User: How does this nanobody sit on its target, a bacterial DNA base-flipping protein?

Target: MQIDPQTHTLFPRVYDIVRQVPAGKVTTYGDVAQLVGQGCDARIVGYAMAVCPEDVPWQRVINAQGKISLRGEHAEKQRLRLEAEGISFDSRGKIDLKRSRWAGPNGEFAPTQPSLFE

Starting design: QVQLVESVGGLVQPGDSLRLSCAASGPGVNDYLIAWFRQVPGKEREFVSHILPDNIAQYADSVEGRFTISRDSAKRTVYLQMNTLAPEDTAAYYCAATPVYGPFSKEASFYDSWGQGTLVTVSS

Predicted complex (target, then binder):
């Protein structure tokens, strides 16, 4: 696995994007990485979360399976924050991404309507 | 699993320097967040420093400017260079590691794997 010496230069962009996620919505490490671009991937977003400023709504970042990646008491803290914002978890600990996924600042992740002819 | 082995600590005088190392082994260990904690008997483990795989580091206020953490991925080793040691730095020092990244990385309970600890004594 390769670490680009400039990986940390992406962190401010990661934080700017995560700050835009509204309460009651979630994003994924991969979606944030896609919005950052510049070679960012979900792993680099994870690094940024480890050192993130207090004002970043870190609780709104989950994995691509719709689940919290933290464990134990730290997962419970994230879950409680998301529940207070109106997010629901099913019996498997999954968030319904069809309902709760942030569409992105310009609708990059918004669902499209199915064609009547498909 | 990841295993962590600290170097031998020591007995030093105030103002001295000491370098600790943490040899890490196991699958994927170069992608782990690795930290140093310290503990005085009867107290909880205290965060000292941690380092990301990309060599971004954070420090406790009490050691910033005196201690430097570094990482050599080729040797799978993390170092803690401790300068200007004072009696309040006397503690058991532990290396810790986790594959999980989040805003709790200064809490001991966030880390999965722990070394056995090594004693550093700064004479008073």
């Amino acid at each position: 696995m390769q670490i680009d010496p400039q990986t940390h230069t992406l962190f401010p962009r990661v934080y700017d994007i995560v700050r835009q996620v509204p309460a009651g919505k979630v994003t994924t490490y991969g979606d944030v990485a896609q919005l950052v671009g510049q070679g960012c991937d979900a792993r680099i977003v994870g690094y940024a979360m480890a050192v993130c400023p207090e004002d970043v709504p870190w609780q709104r970042v989950i994995n691509a399976q719709g689940k919290i990646s933290l464990r134990g008491e730290h997962a419970e803290k994230q879950r409680l924050r998301l529940e207070a914002e109106g997010i629901s978890f099913d019996s498997r600990g999954k968030i319904d991404l069809k309902r709760s996924r942030w569409a992105g600042p310009n609708g990059e992740f918004a669902p499209t309507q199915p064609s009547l002819f498909e | 699993q990841v295993q962590l082995v600290e170097s031998v600590g020591g007995l030093v005088q105030p103002g001295d320097s000491l370098r600790l190392s943490c040899a890490a082994s196991g699958p994927g260990v170069n992608d782990y967040l690795i930290a140093w904690f310290r503990q005085v008997p009867g107290k909880e483990r205290e965060f000292v420093s941690h380092i990301l795989p990309d060599n971004i580091a954070q420090y406790a206020d009490s050691v910033e400017g005196r201690f430097t953490i570094s990482r050599d991925s080729a040797k799978r080793t993390v170092y803690l260079q401790m300068n200007t040691l004072a009696p309040e730095d006397t503690a058991a020092y532990y290396c810790a590691a986790t594959p999980v990244y989040g805003p709790f990385s200064k809490e001991a309970s966030f880390y999965d794997s722990w070394g056995q600890g090594t004693l550093v004594t700064v004479s008073s």

Model: Every structure and binding effect here is computed, not measured. Numbering runs sequentially along each chain, without an antibody scheme.

In CDR2, Leu52, Pro53, Asp54, Ile56 and Gln58 cover a helical surface formed by target Thr7, His8, Phe11, Tyr47 and Val51. In CDR3, Tyr101 lies against the helix bearing target Tyr47, while Phe104 and Phe110 meet target Leu70 and His74. Binder Ser105 hydrogen-bonds to the target backbone, and binder Asp112 forms a salt bridge with target Arg71.

User: What does Y101W do?

Model: Y101W is predicted to impair binding relative to the parent, the best design so far. The larger ring keeps target Gly46 and Tyr47 but trades Ala50 for Arg43, and binder Asp54 loses target Thr7. Tryptophan seems to fit less well in this loop as it stands.

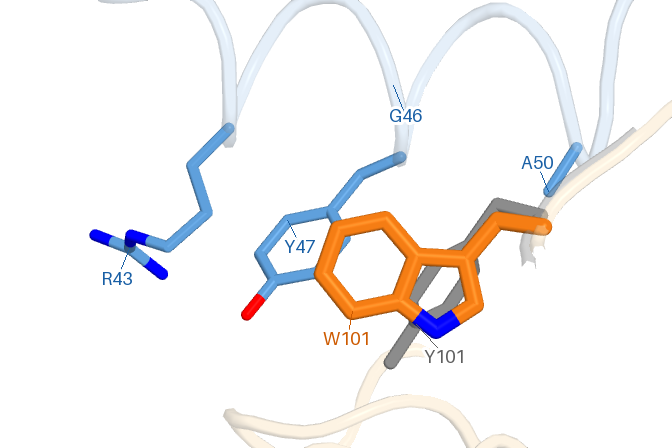
Y101W beside target Arg43, Gly46, Tyr47 and Ala50, with the old side chain gray, the new one orange and target residues blue. Each close-up shows one of several predicted models, with close polar atoms joined by dashes; some don't hold up in repeat predictions, and the text doesn't count them.

User: And S105D?

Model: S105D is predicted to impair binding severely. Serine hydrogen-bonds to the backbone of target Ala50, whereas the mutant cannot be placed reliably. Aspartate has no hydroxyl to donate that bond, which may be the cause.

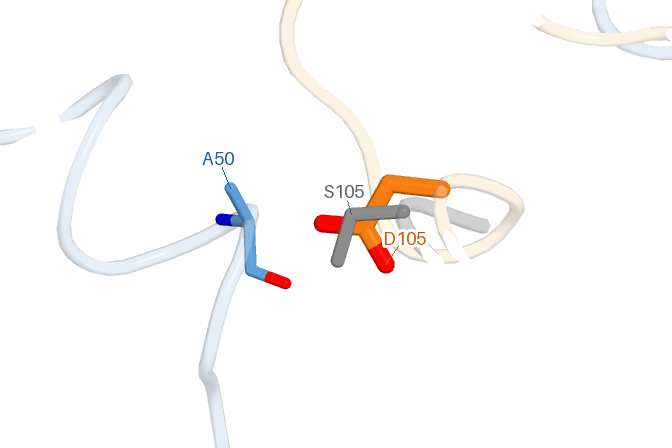
S105D with target Ala50.

User: What about G102P?

Model: G102P is predicted to greatly impair binding. Glycine only grazes target Met49, Ala50 and Leu70, yet proline leaves no dependable model of the complex. The loop may need glycine's small size or backbone freedom.

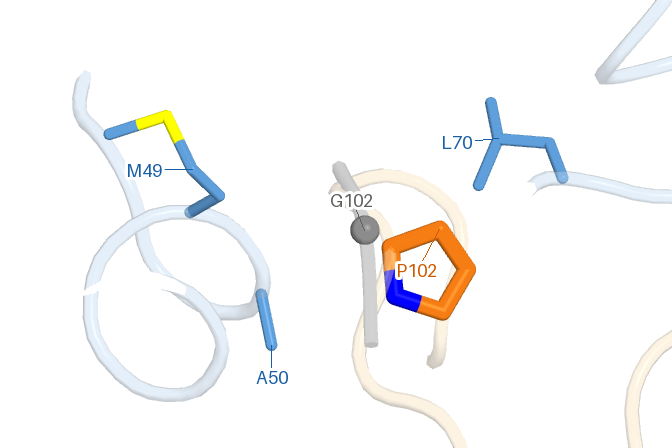
G102P near target Met49, Ala50 and Leu70.

User: How does F110L fare?

Model: This mutation is predicted to impair binding sharply. Phenylalanine spans target Leu70 and His74, while leucine keeps only His74. Binder Ser109 gains a hydrogen bond to that histidine, but binder Leu52 and Asp54 lose target Phe11 and Thr7. The broad ring probably helps seat the nanobody.

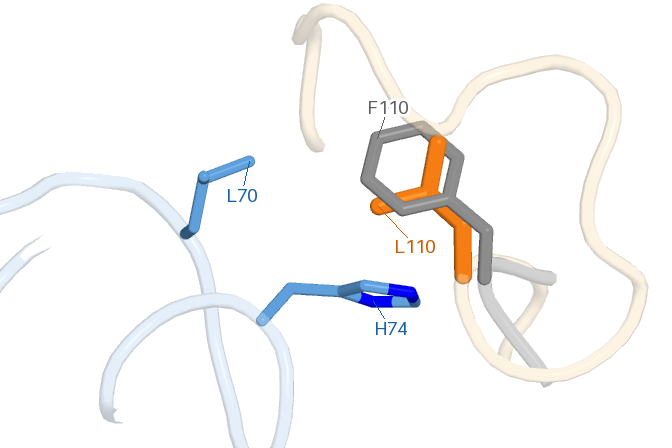
F110L beside target Leu70 and His74.

User: What happens with P103W?

Model: P103W is predicted to impair binding. Proline rests on target Trp58, and tryptophan adds target Cys52, Pro53 and Glu54. The wider contact does not explain the setback.

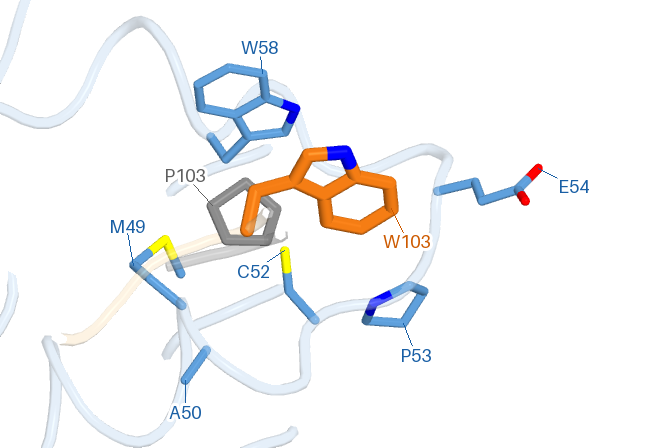
P103W with target Cys52, Pro53, Glu54 and Trp58.

User: And L52G together with T98S?

Model: The pair is predicted to impair binding. Leucine lies against target Phe11 and Tyr47, while glycine merely brushes Tyr47. The nanobody shifts, making new contacts with target Arg43 and Tyr47 as binder Asp54 and Val100 lose theirs. Binder residue 98 has no stable contact in either form, so the missing leucine is the likelier cause, though neither mutation is tested alone.

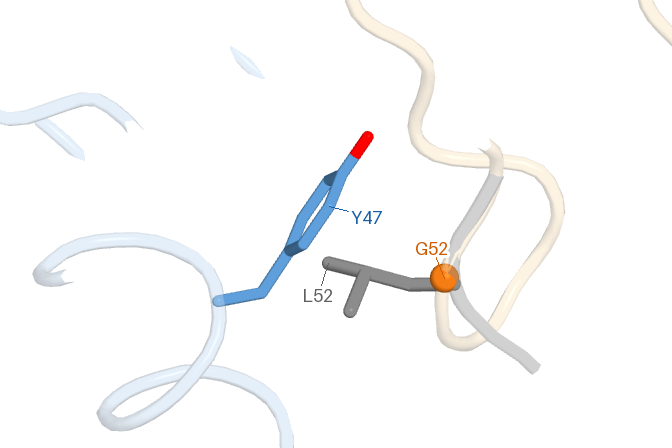
L52G near target Tyr47, with the old binder laid onto the new pose.

User: What does S109L do?

Model: S109L is predicted to impair binding. Serine's hydrogen bond to target Glu73 disappears, and leucine hardly reaches Glu73 or His74. A small polar group seems better suited beside that carboxylate.

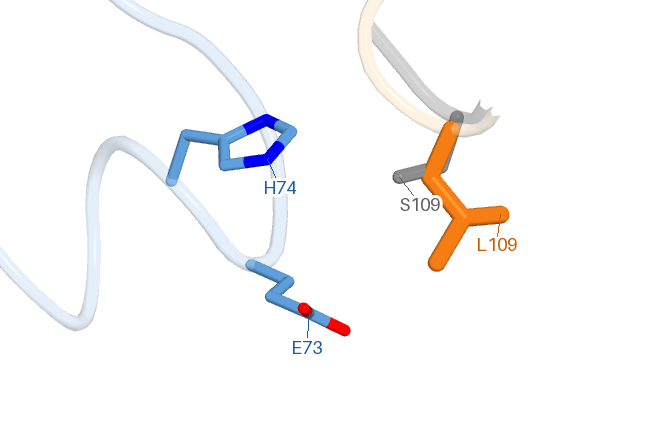
S109L beside target Glu73 and His74.

User: How about D54V?

Model: D54V is predicted to improve binding, and this mutant becomes the parent. Valine keeps aspartate's contact with target Thr7 and adds Tyr47. A compact nonpolar side chain plausibly suits this aromatic patch better than a charge that prefers water.

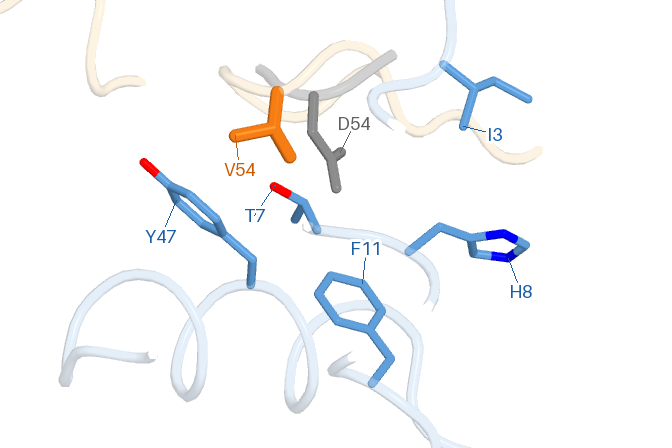
D54V among target Ile3, Thr7, His8, Phe11 and Tyr47.

User: What about I56L with F104L?

Model: Together they are predicted to impair binding strongly. Binder residue 56 touches target Phe11 in both parent and mutant. Binder Leu104 retains target Trp58, His74 and Lys77 but misses Leu70. Binder Pro103 picks up target Met49 and Leu70, while binder Tyr101 loses Gly46 and Ala50. Removing the ring may rearrange CDR3, but the mutations' effects cannot be separated.

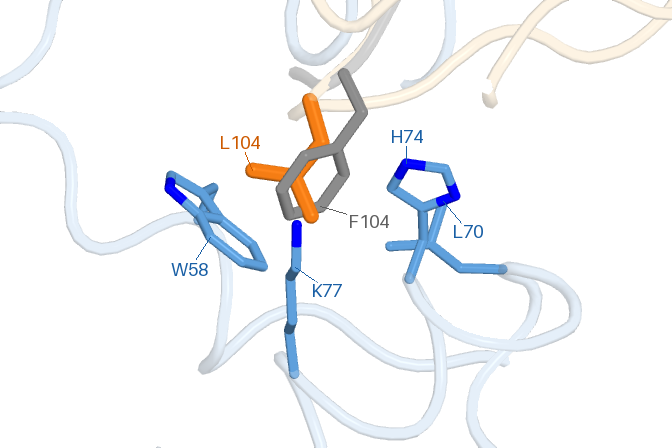
F104L with target Trp58, Leu70, His74 and Lys77.

User: And P53F with V54L?

Model: This combination is predicted to greatly impair binding. Both larger side chains reach target Ile3, and binder Phe53 keeps Tyr47. However, binder residue 54 loses that tyrosine and binder Leu52 leaves target Phe11, suggesting that the combined bulk unsettles CDR2.

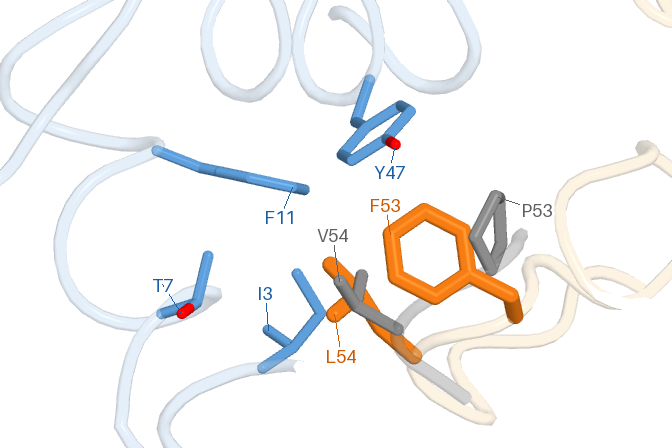
P53F and V54L near target Ile3, Thr7, Phe11 and Tyr47.

User: How does P103F fare?

Model: P103F is predicted to leave binding about the same, so the parent keeps proline. Phenylalanine retains target Trp58 and adds Cys52 and Glu54. As with tryptophan, extra contact here brings no evident benefit.

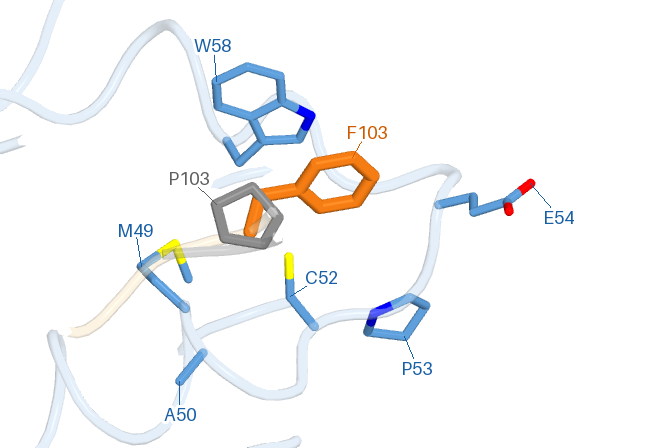
P103F beside target Cys52, Glu54 and Trp58.

User: What happens with G102K?

Model: G102K is predicted to impair binding severely. Glycine's light contact with target Met49, Ala50 and Leu70 gives way to an uncertain placement of the nanobody. There may be no room for a long, charged side chain.

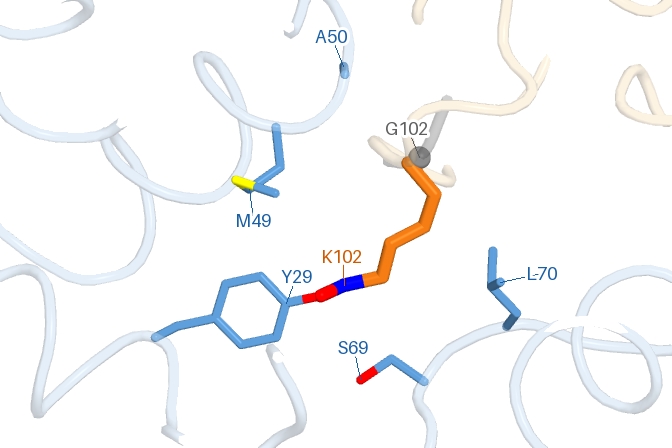
G102K with target Tyr29, Met49, Ala50, Ser69 and Leu70.

User: And P53G?

Model: P53G is predicted to impair binding by a wide margin. Proline sits against target Tyr47, whereas glycine just skims Ile3. Binder Leu52 also loses target Phe11, and binder Val54 loses Tyr47. Proline's rigid ring probably holds its neighbours in position.

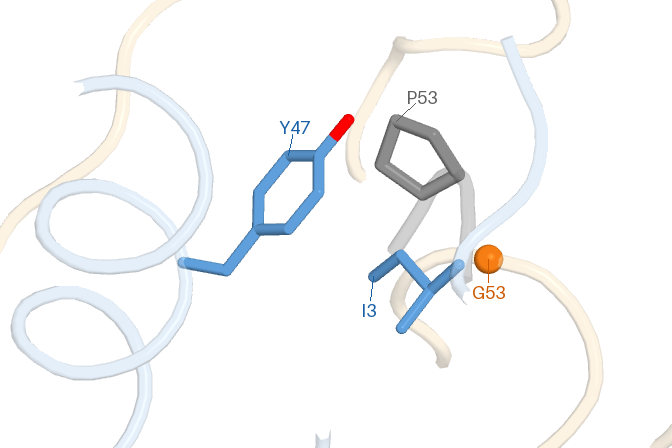
P53G near target Ile3 and Tyr47.

User: What does P99D do?

Model: P99D is predicted to improve binding and joins D54V in the parent. Proline scarcely meets target Arg71, but aspartate forms a salt bridge with it. Pairing those charges apparently outweighs the contact lost between binder Val100 and target Leu70.

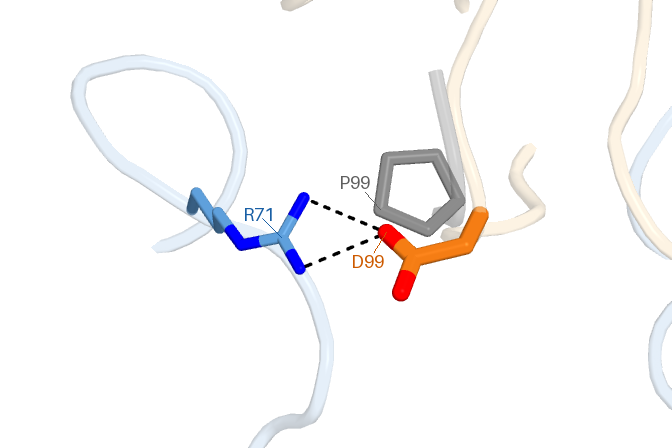
P99D with target Arg71.

User: What about V100P with Y101W?

Model: Together these are predicted to improve binding, and both are carried forward. Binder residue 100 moves from target Arg71 to Tyr47 and Ala50, which binder Tyr101 covers in the parent. Binder Trp101 keeps target Gly46, reaches Tyr29, Ala42, Arg43 and Ser69, and makes a backbone hydrogen bond to Tyr29. Binder Asp99 switches its salt bridge from target Arg71 to Arg43, while binder Asp31 gains contact with Arg43 and a backbone hydrogen bond to Tyr47.

Since Y101W alone is unfavorable in the starting design, proline may reshape the loop to accommodate tryptophan. The parent also carries D54V and P99D, however, so the credit cannot be assigned to proline alone.

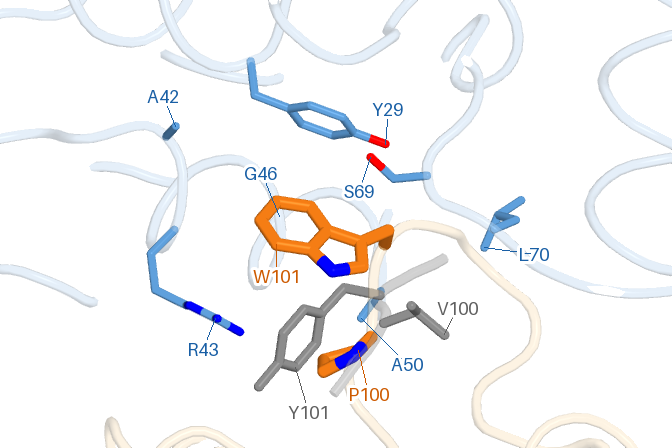
V100P and Y101W among target Tyr29, Ala42, Arg43, Gly46, Ala50 and Ser69.

User: And G102K with D112W?

Model: This pair is predicted to impair binding severely. The mutant has no trustworthy pose. It replaces both the glycine near target Ala50 and the aspartate paired with target Arg71. G102K alone does similar harm in an earlier parent, so the effect of D112W remains unknown.

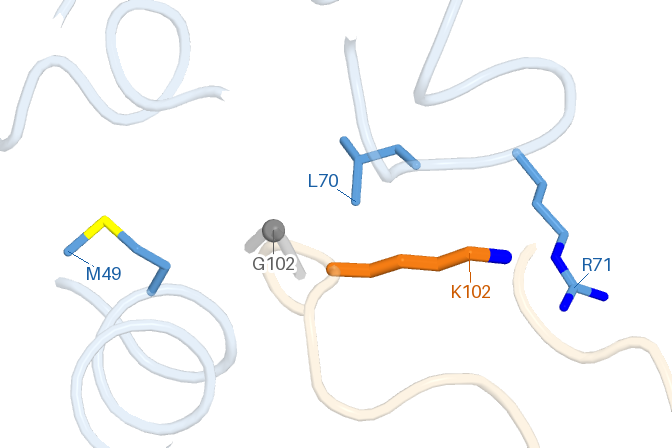
G102K near target Met49, Leu70 and Arg71.

User: How does T98D fare?

Model: T98D is predicted to strongly impair binding. Threonine's faint contact with target Arg71 becomes a salt bridge, binder Asp31 pairs with target Arg43, and binder Pro100 gains Gly46. In exchange, binder Asp99 loses its bridge to Arg43, and binder Ile56 and Trp101 lose target Phe11 and Ala42. Another acid beside Asp99 may pull the loop out of a better arrangement.

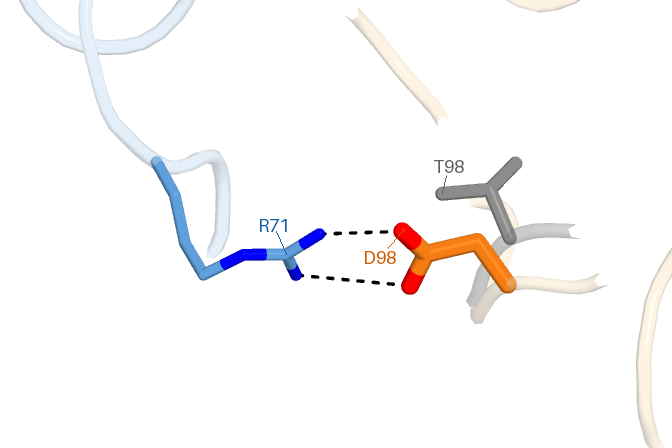
T98D beside target Arg71.

User: What about G102Q?

Model: G102Q is predicted to impair binding greatly. Where glycine makes only glancing contact, glutamine hydrogen-bonds to target Tyr29 and leans on Leu70. But binder Asp31 loses target Arg43 and Tyr47, and binder Asp99 loses its salt bridge. Making room for a side chain appears to disturb the surrounding interface.

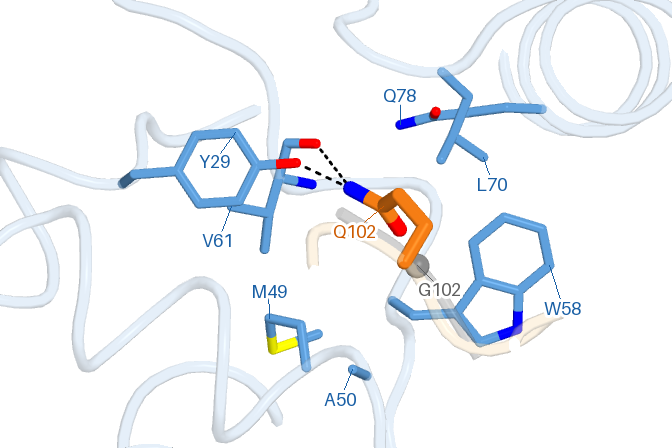
G102Q with target Tyr29, Met49, Ala50, Trp58 and Leu70.

User: Which design is best overall?

Model: The combination of D54V, P99D, V100P and Y101W is predicted to improve binding greatly over the start, and its interface is modelled with confidence.

Final design: QVQLVESVGGLVQPGDSLRLSCAASGPGVNDYLIAWFRQVPGKEREFVSHILPVNIAQYADSVEGRFTISRDSAKRTVYLQMNTLAPEDTAAYYCAATDPWGPFSKEASFYDSWGQGTLVTVSS

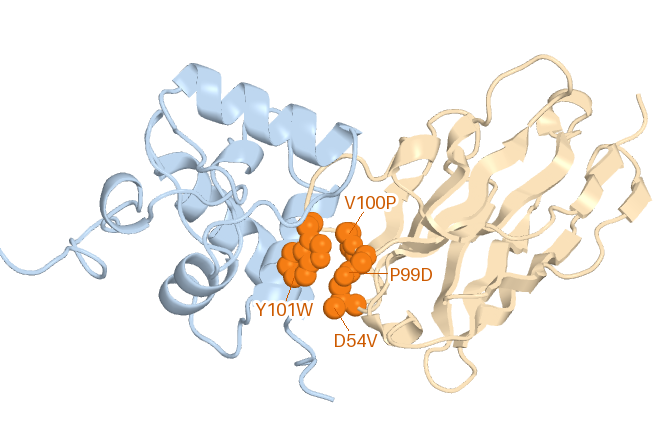
The final complex, with the target pale blue, the binder pale orange and the side chains of D54V, P99D, V100P and Y101W as orange spheres.

User: What does this target want from a binder?

Model: The predictions favor a compact, nonpolar CDR2, with Leu52, Pro53 and Val54 around target Tyr47 and Ile56 against target Phe11. In CDR3, they favor Pro100 and Trp101 together along the helix bearing target Gly46, and the aromatic rings of Phe104 and Phe110 over target Leu70 and His74.

Polar groups complete the modelled interface. Binder Asp99 and Asp112 pair with target Arg43 and Arg71, and binder Ser105 offers a small hydrogen-bond donor to the backbone of target Ala50. Serine is also preferred to leucine at binder position 109.

In the binder, the predictions argue against replacing Gly102, removing the ring of Pro53 or Phe110, or placing aspartate at 98 or 105, and they show no gain from an aromatic at 103. A new contact or salt bridge needs to be weighed against whatever it displaces elsewhere.